# Exploring a nanobody interface with YjbR

The target is the YjbR protein from Hyphomicrobiales, or possibly one domain of it: MATSPDDLRRIFLALPGVAESTHHGTMSFMVAKRFLGRIRDEDTVFALRCELDERDFLIEIEPEAFFTTDHYRGYPYVLIRLAAIDAERMAPLVERAWRMAAPKRLIASYDQARAAEG

The binder starts as this nanobody (VHH): DVQLVESGGGLVQAGGSLRLSCAASGFTIIDYSMYWGRQAPGKGREWVSGISGGSGLTAYAKSVKGRFTISRDNAKNTLYLQMNNLKPEDTALYYCARMDKRRRRIAYWGQGTQVTVSS

The site is mostly helical. The target offers a hydrophobic patch of F57, L58 and I61, bordered by acidic D53, E54, D56 and E60 and basic R96. The binder's CDR2 loop, Y35 and W47 cover the patch, while CDR3 reaches target D56 and E60.

Numbering runs sequentially along each chain, without an antibody scheme. Every structure and every effect on binding here is a computer prediction, not a measurement. Each trial is built on, and compared with, the running best.

## Trial 1: S33→F and Y35→M

What do S33→F and Y35→M do in CDR1? They are predicted to impair binding severely. Binder S33 grazes target D53 and F57, and Y35 rests against target F57 and I61. The variant cannot be placed reliably, and neither mutation can be blamed alone.

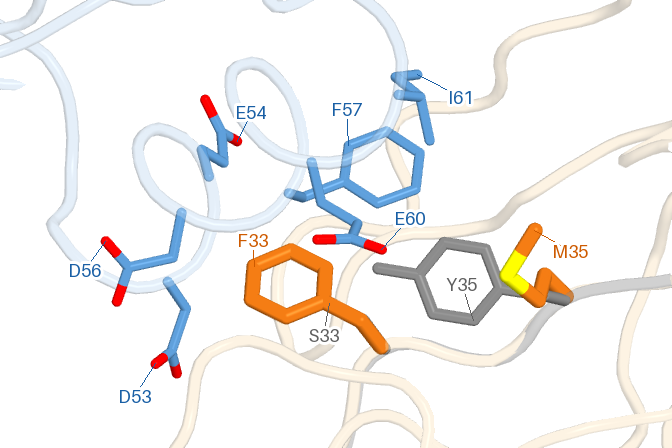
S33→F and Y35→M overlaid on the earlier pose near target F57 and I61, with old side chains gray, new ones orange and target residues blue. Throughout, dashed lines are the polar contacts of just the one model drawn; the description keeps to bonds found in a majority of the models.

## Trial 2: G50→M

How does G50→M fare in CDR2? The calculation strongly disfavors it. Glycine skims target F57, and with methionine no dependable arrangement emerges, suggesting too little room for a side chain.

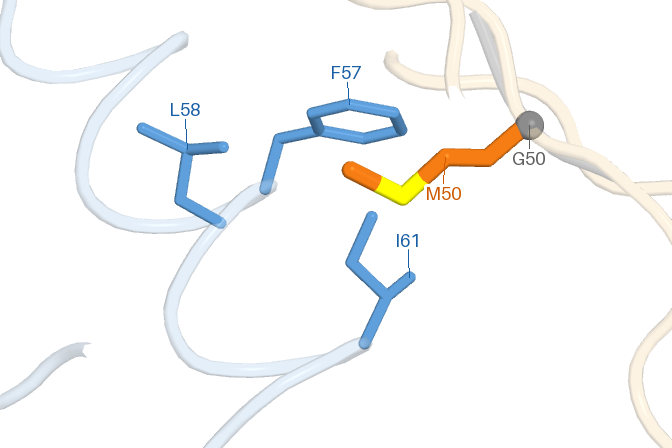
G50→M overlaid on the earlier pose, with target F57, L58 and I61.

## Trial 3: L57→W

And L57→W, further along CDR2? The modelled interface deteriorates sharply. Leucine nestles among target E54, F57, L58 and R96. Tryptophan leaves the binder's placement uncertain, perhaps because its rigid rings fit that space poorly.

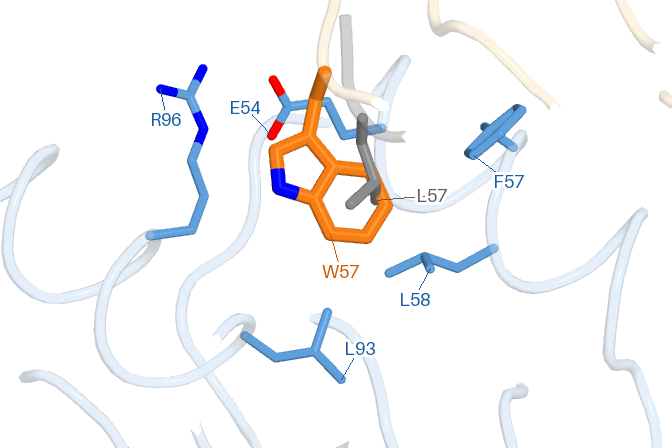
L57→W among target E54, F57, L58 and R96.

## Trial 4: K101→Y

What follows from K101→Y in CDR3? It is predicted to impair binding greatly, leaving no convincing complex. Removing a positive charge near an acidic surface may matter, but lysine's faint contact with target D53 hardly explains so large an effect.

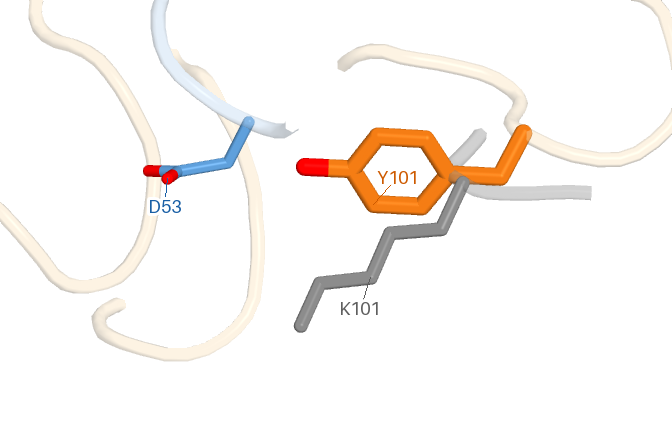
K101→Y beside target D53.

## Trial 5: G50→M and S52→Y

What if G50→M comes with S52→Y? The pair is strongly disfavored by the calculation. Serine lies against target E54 and F57, whereas the variant has no trustworthy placement. G50→M does similar damage alone, so tyrosine's own effect is unknown.

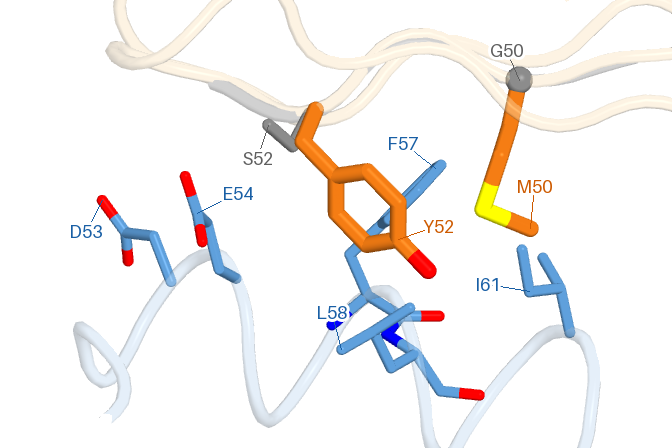
G50→M and S52→Y overlaid on the earlier pose, near target E54 and F57.

## Trial 6: T58→I and M99→N

How do T58→I in CDR2 and M99→N in CDR3 fare? The modelled interface improves, and both enter the running best. Isoleucine brushes target F57, where threonine has no steady contact. Asparagine keeps methionine's contact with target E60 and adds a hydrogen bond, its amide being a natural donor to a carboxylate.

Binder Y35 also bonds to that glutamate, S55 bonds to target D53, and R104 meets target I59 while escaping the like charge of target R73. The polar gains plausibly help, though neither mutation is isolated.

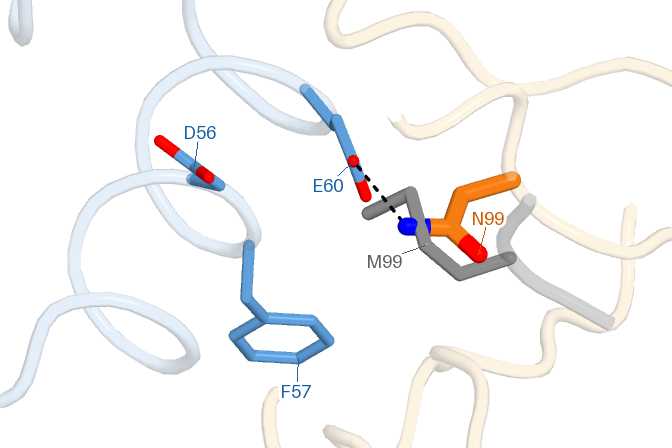
M99→N with target D56, F57 and E60.

## Trial 7: R105→P

What does R105→P do in CDR3? It is predicted to impair binding severely. Both residues only graze target E60, but binder N99 loses its hydrogen bond and close contact there. Arginine may support the loop shape that positions N99.

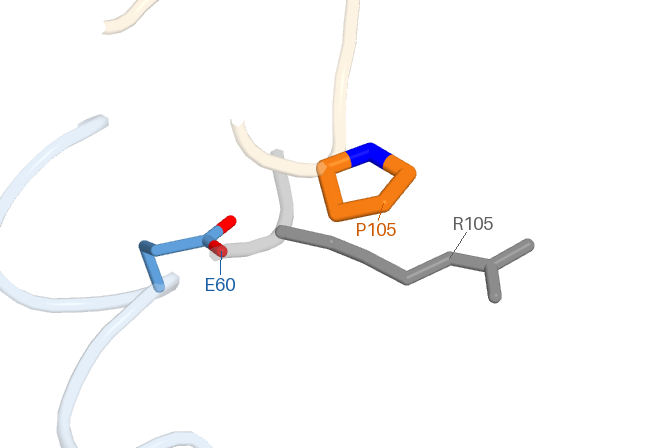
R105→P near target E60.

## Trial 8: G53→A

How does CDR2 respond to G53→A? The calculation favors it, and it joins the running best. Alanine turns a glancing contact with target D53 into a snug one, and the backbone of binder G56 gains a hydrogen bond to target R96. These gains apparently outweigh binder S55's lost bonds to target D53 and E54.

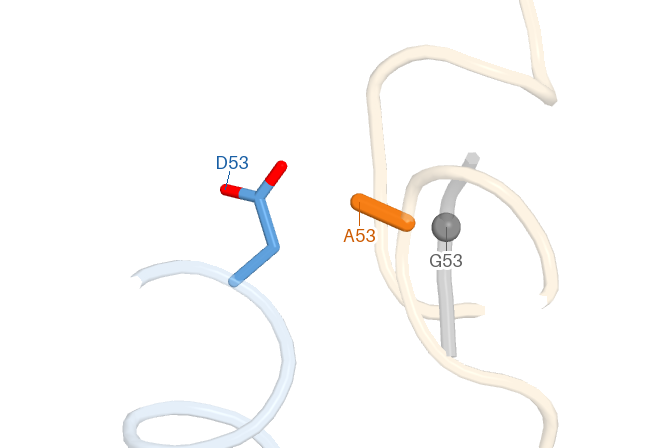
G53→A beside target D53.

## Trial 9: I51→M and A59→F

What about I51→M with A59→F, both in CDR2? Predicted binding is essentially unchanged, so neither is kept. Position 51 still skims target F57, while phenylalanine extends alanine's contact with that ring to target I61 and E62.

Binder W47 replaces Y35 in hydrogen bonding to target E60, but the binder's A53 contact and G56 bond disappear. Gains and losses seem to cancel.

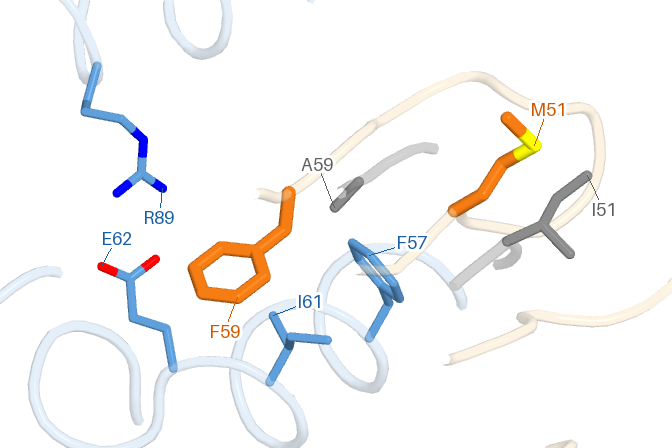
I51→M and A59→F with target F57, I61 and E62.

## Trial 10: S33→G

What happens with S33→G? The calculation is about neutral, and serine stays. Its light contacts with target D53, F57 and E60 vanish while binder Y35 settles against target E60, suggesting serine contributes little in this design.

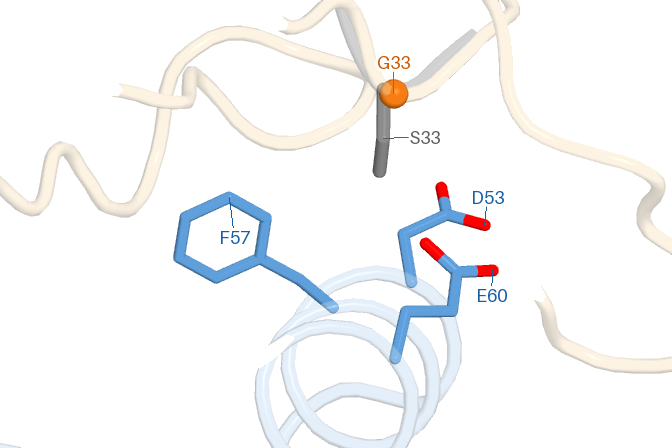
S33→G near target D53, F57 and E60.

## Trial 11: N99→Y and R104→Y

How does CDR3 take N99→Y and R104→Y? The modelled interface deteriorates badly. Position 99 switches its hydrogen bond from target E60 to D56, and position 104 loses its salt bridge to target D56 and contact with I59. Binder Y35 also loses its bond to target E60 and contact with I61. Either mutation could be responsible.

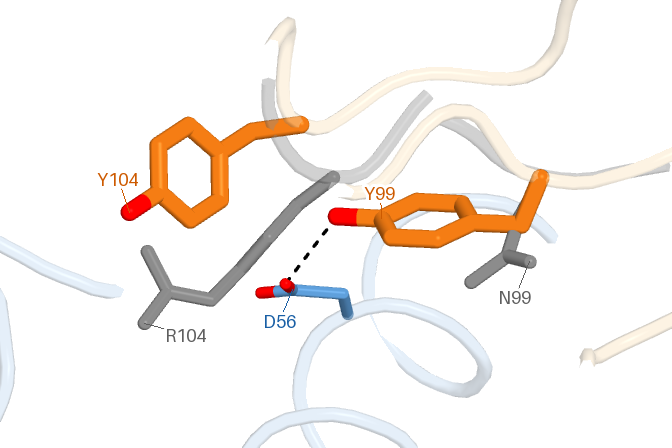
N99→Y and R104→Y near target D56, with the old binder overlaid on the new pose.

## Trial 12: G50→V

What does G50→V bring? It is heavily disfavored by the calculation. Valine presses against target F57, which glycine only skims, but the binder sits differently. As with methionine, crowding is the likely cause.

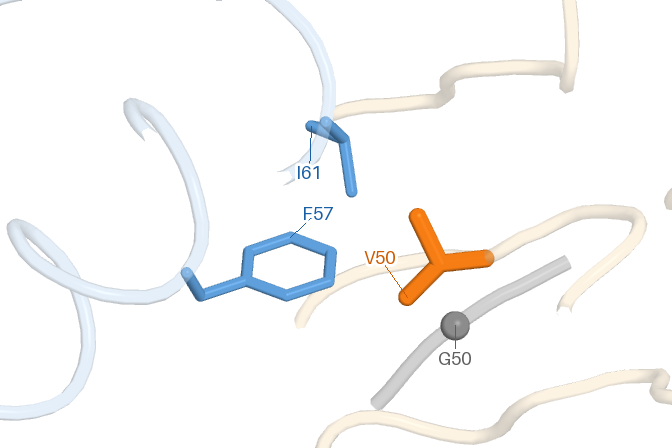
G50→V with target F57 and I61.

## Trial 13: R105→G

And R105→G? It is predicted to impair binding. Position 105 still grazes target E60, but binder Y35 and N99 lose their hydrogen bonds to it. New contacts, including a salt bridge from binder K101 to target D53, do not compensate. Like proline, glycine hints that arginine helps organize the loop.

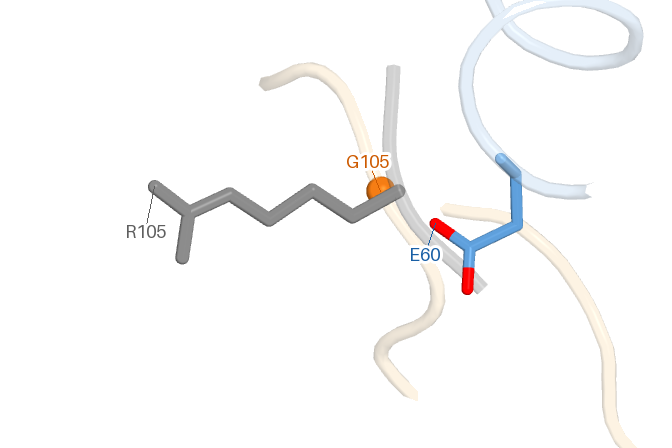
R105→G near target E60, with the old binder overlaid on the new pose.

## Trial 14: G56→Q

How does G56→Q affect CDR2? The modelled interface deteriorates. Glycine bonds to target R96 through its backbone; glutamine also bonds to that arginine and adds contact with target E54. The contacts don't explain the loss, though this turn may need glycine's flexibility.

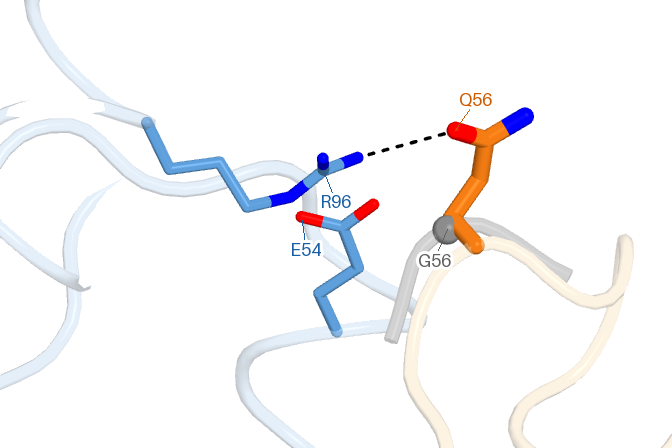
G56→Q with target E54 and R96.

## Trial 15: Y35→H

What comes of Y35→H? It is predicted to improve binding and enters the running best. Histidine gives up tyrosine's contact with target I61, but still touches F57 and hydrogen bonds to E60. Binder S33 now bonds to that glutamate too, perhaps because the smaller ring lets donors gather around it.

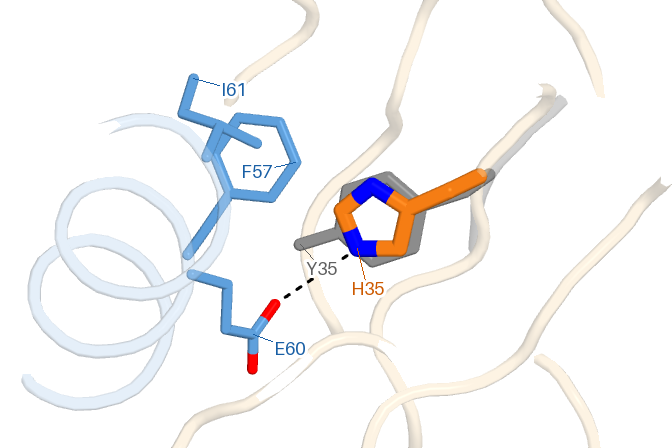
Y35→H with target F57, E60 and I61.

## Trial 16: N99→H

How does N99→H compare? The calculation strongly disfavors it. Histidine lies against target D56 instead of bonding to E60. Binder S33 loses its bond to that glutamate, and R104 leaves target I59. As with tyrosine, a ring here seems poorly shaped for asparagine's job.

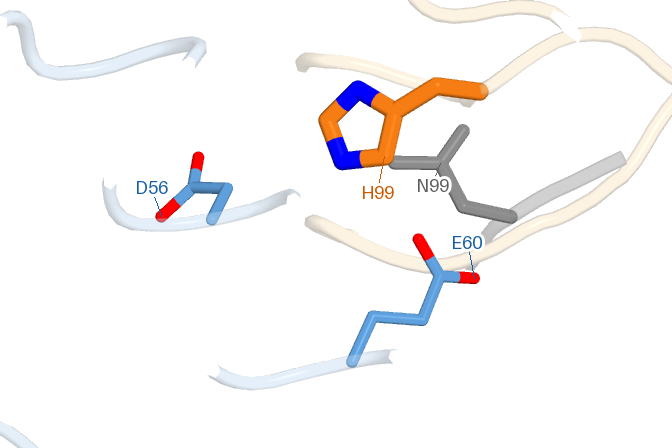
N99→H with target D56 and E60.

## Trial 17: L57→Y

What is the effect of L57→Y? The modelled interface deteriorates. Tyrosine touches target E54, F57, L58 and R96 just as leucine does, so the contacts offer no explanation. Together with tryptophan, it suggests flat rings fit less well than a branched chain.

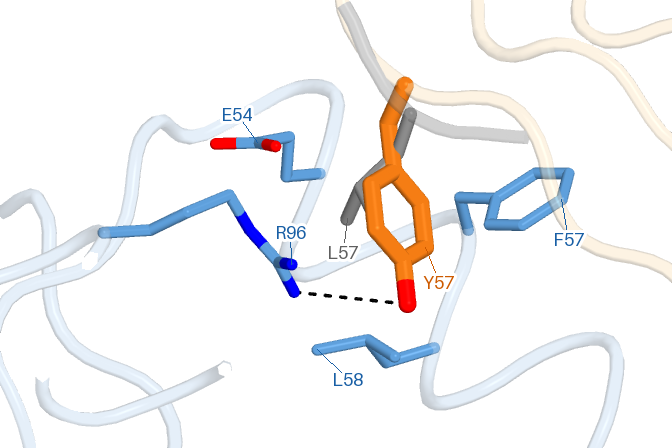
L57→Y among target E54, F57, L58 and R96.

## Trial 18: S52→D and A59→G

What do S52→D and A59→G do together? They are predicted to impair binding greatly. Aspartate keeps serine's contact with target F57 but brings negative charge near target D53, which binder A53 stops pressing against. Glycine loses most of alanine's contact with target F57, although binder S33 gains some. Repulsion and poorer packing may both contribute.

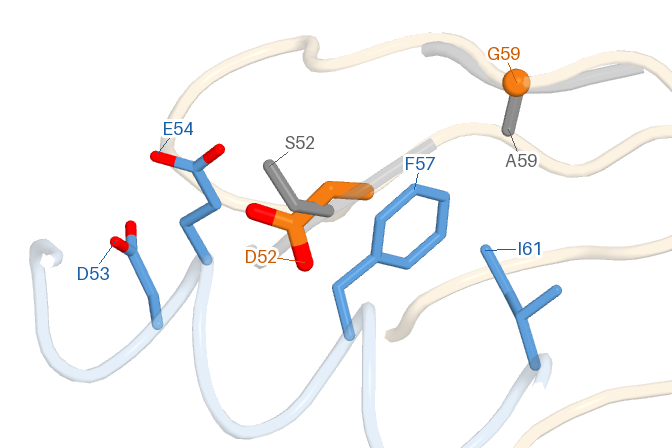
S52→D and A59→G near target D53 and F57.

## Trial 19: L57→G

Where does L57→G lead? It is disfavored by the calculation. Leucine's packing against target E54, F57, L58 and R96 disappears. The glycine backbone and binder S52 bond to target E54, and binder R104 reaches target T68, but these apparently cannot replace the hydrophobic contact.

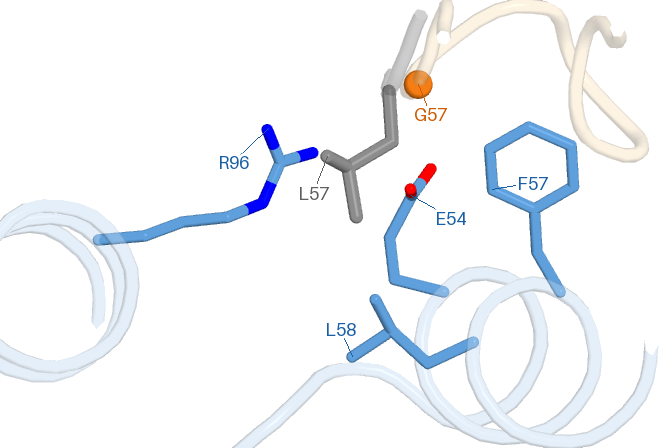
L57→G among target E54, F57, L58 and R96.

## The design with Y35→H, G53→A, T58→I and M99→N

The overall best comes from trial 15, with a confidently modelled interface and predicted binding far better than at the start: DVQLVESGGGLVQAGGSLRLSCAASGFTIIDYSMHWGRQAPGKGREWVSGISAGSGLIAYAKSVKGRFTISRDNAKNTLYLQMNNLKPEDTALYYCARNDKRRRRIAYWGQGTQVTVSS

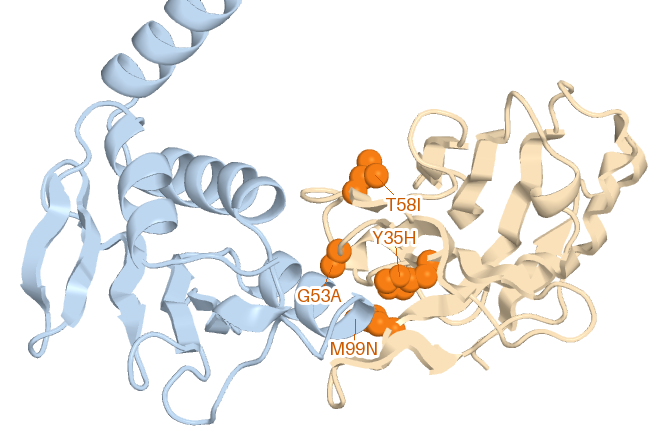
The whole final complex, with the target pale blue, the binder pale orange and mutated side chains as orange spheres.

## What YjbR wants from a binder

The predictions favor compact hydrogen bond donors around target E60, supplied by binder S33, H35 and N99. The favored design also pairs binder R104 with target D56, and retains K101 and R105 despite their slight direct contact.

Over the hydrophobic patch, the calculation prefers leucine at binder position 57 to rings or glycine. Binder W47 covers target I61, and small S52 and A59 flank target F57. Small residues suit the rest of this CDR2 surface too: glycine at 50, alanine at 53 against target D53, and glycine at 56 bonding to target R96.

The predictions argue against added bulk at binder position 50, rings at 99 and replacing R105, and more tentatively against negative charge beside target D53.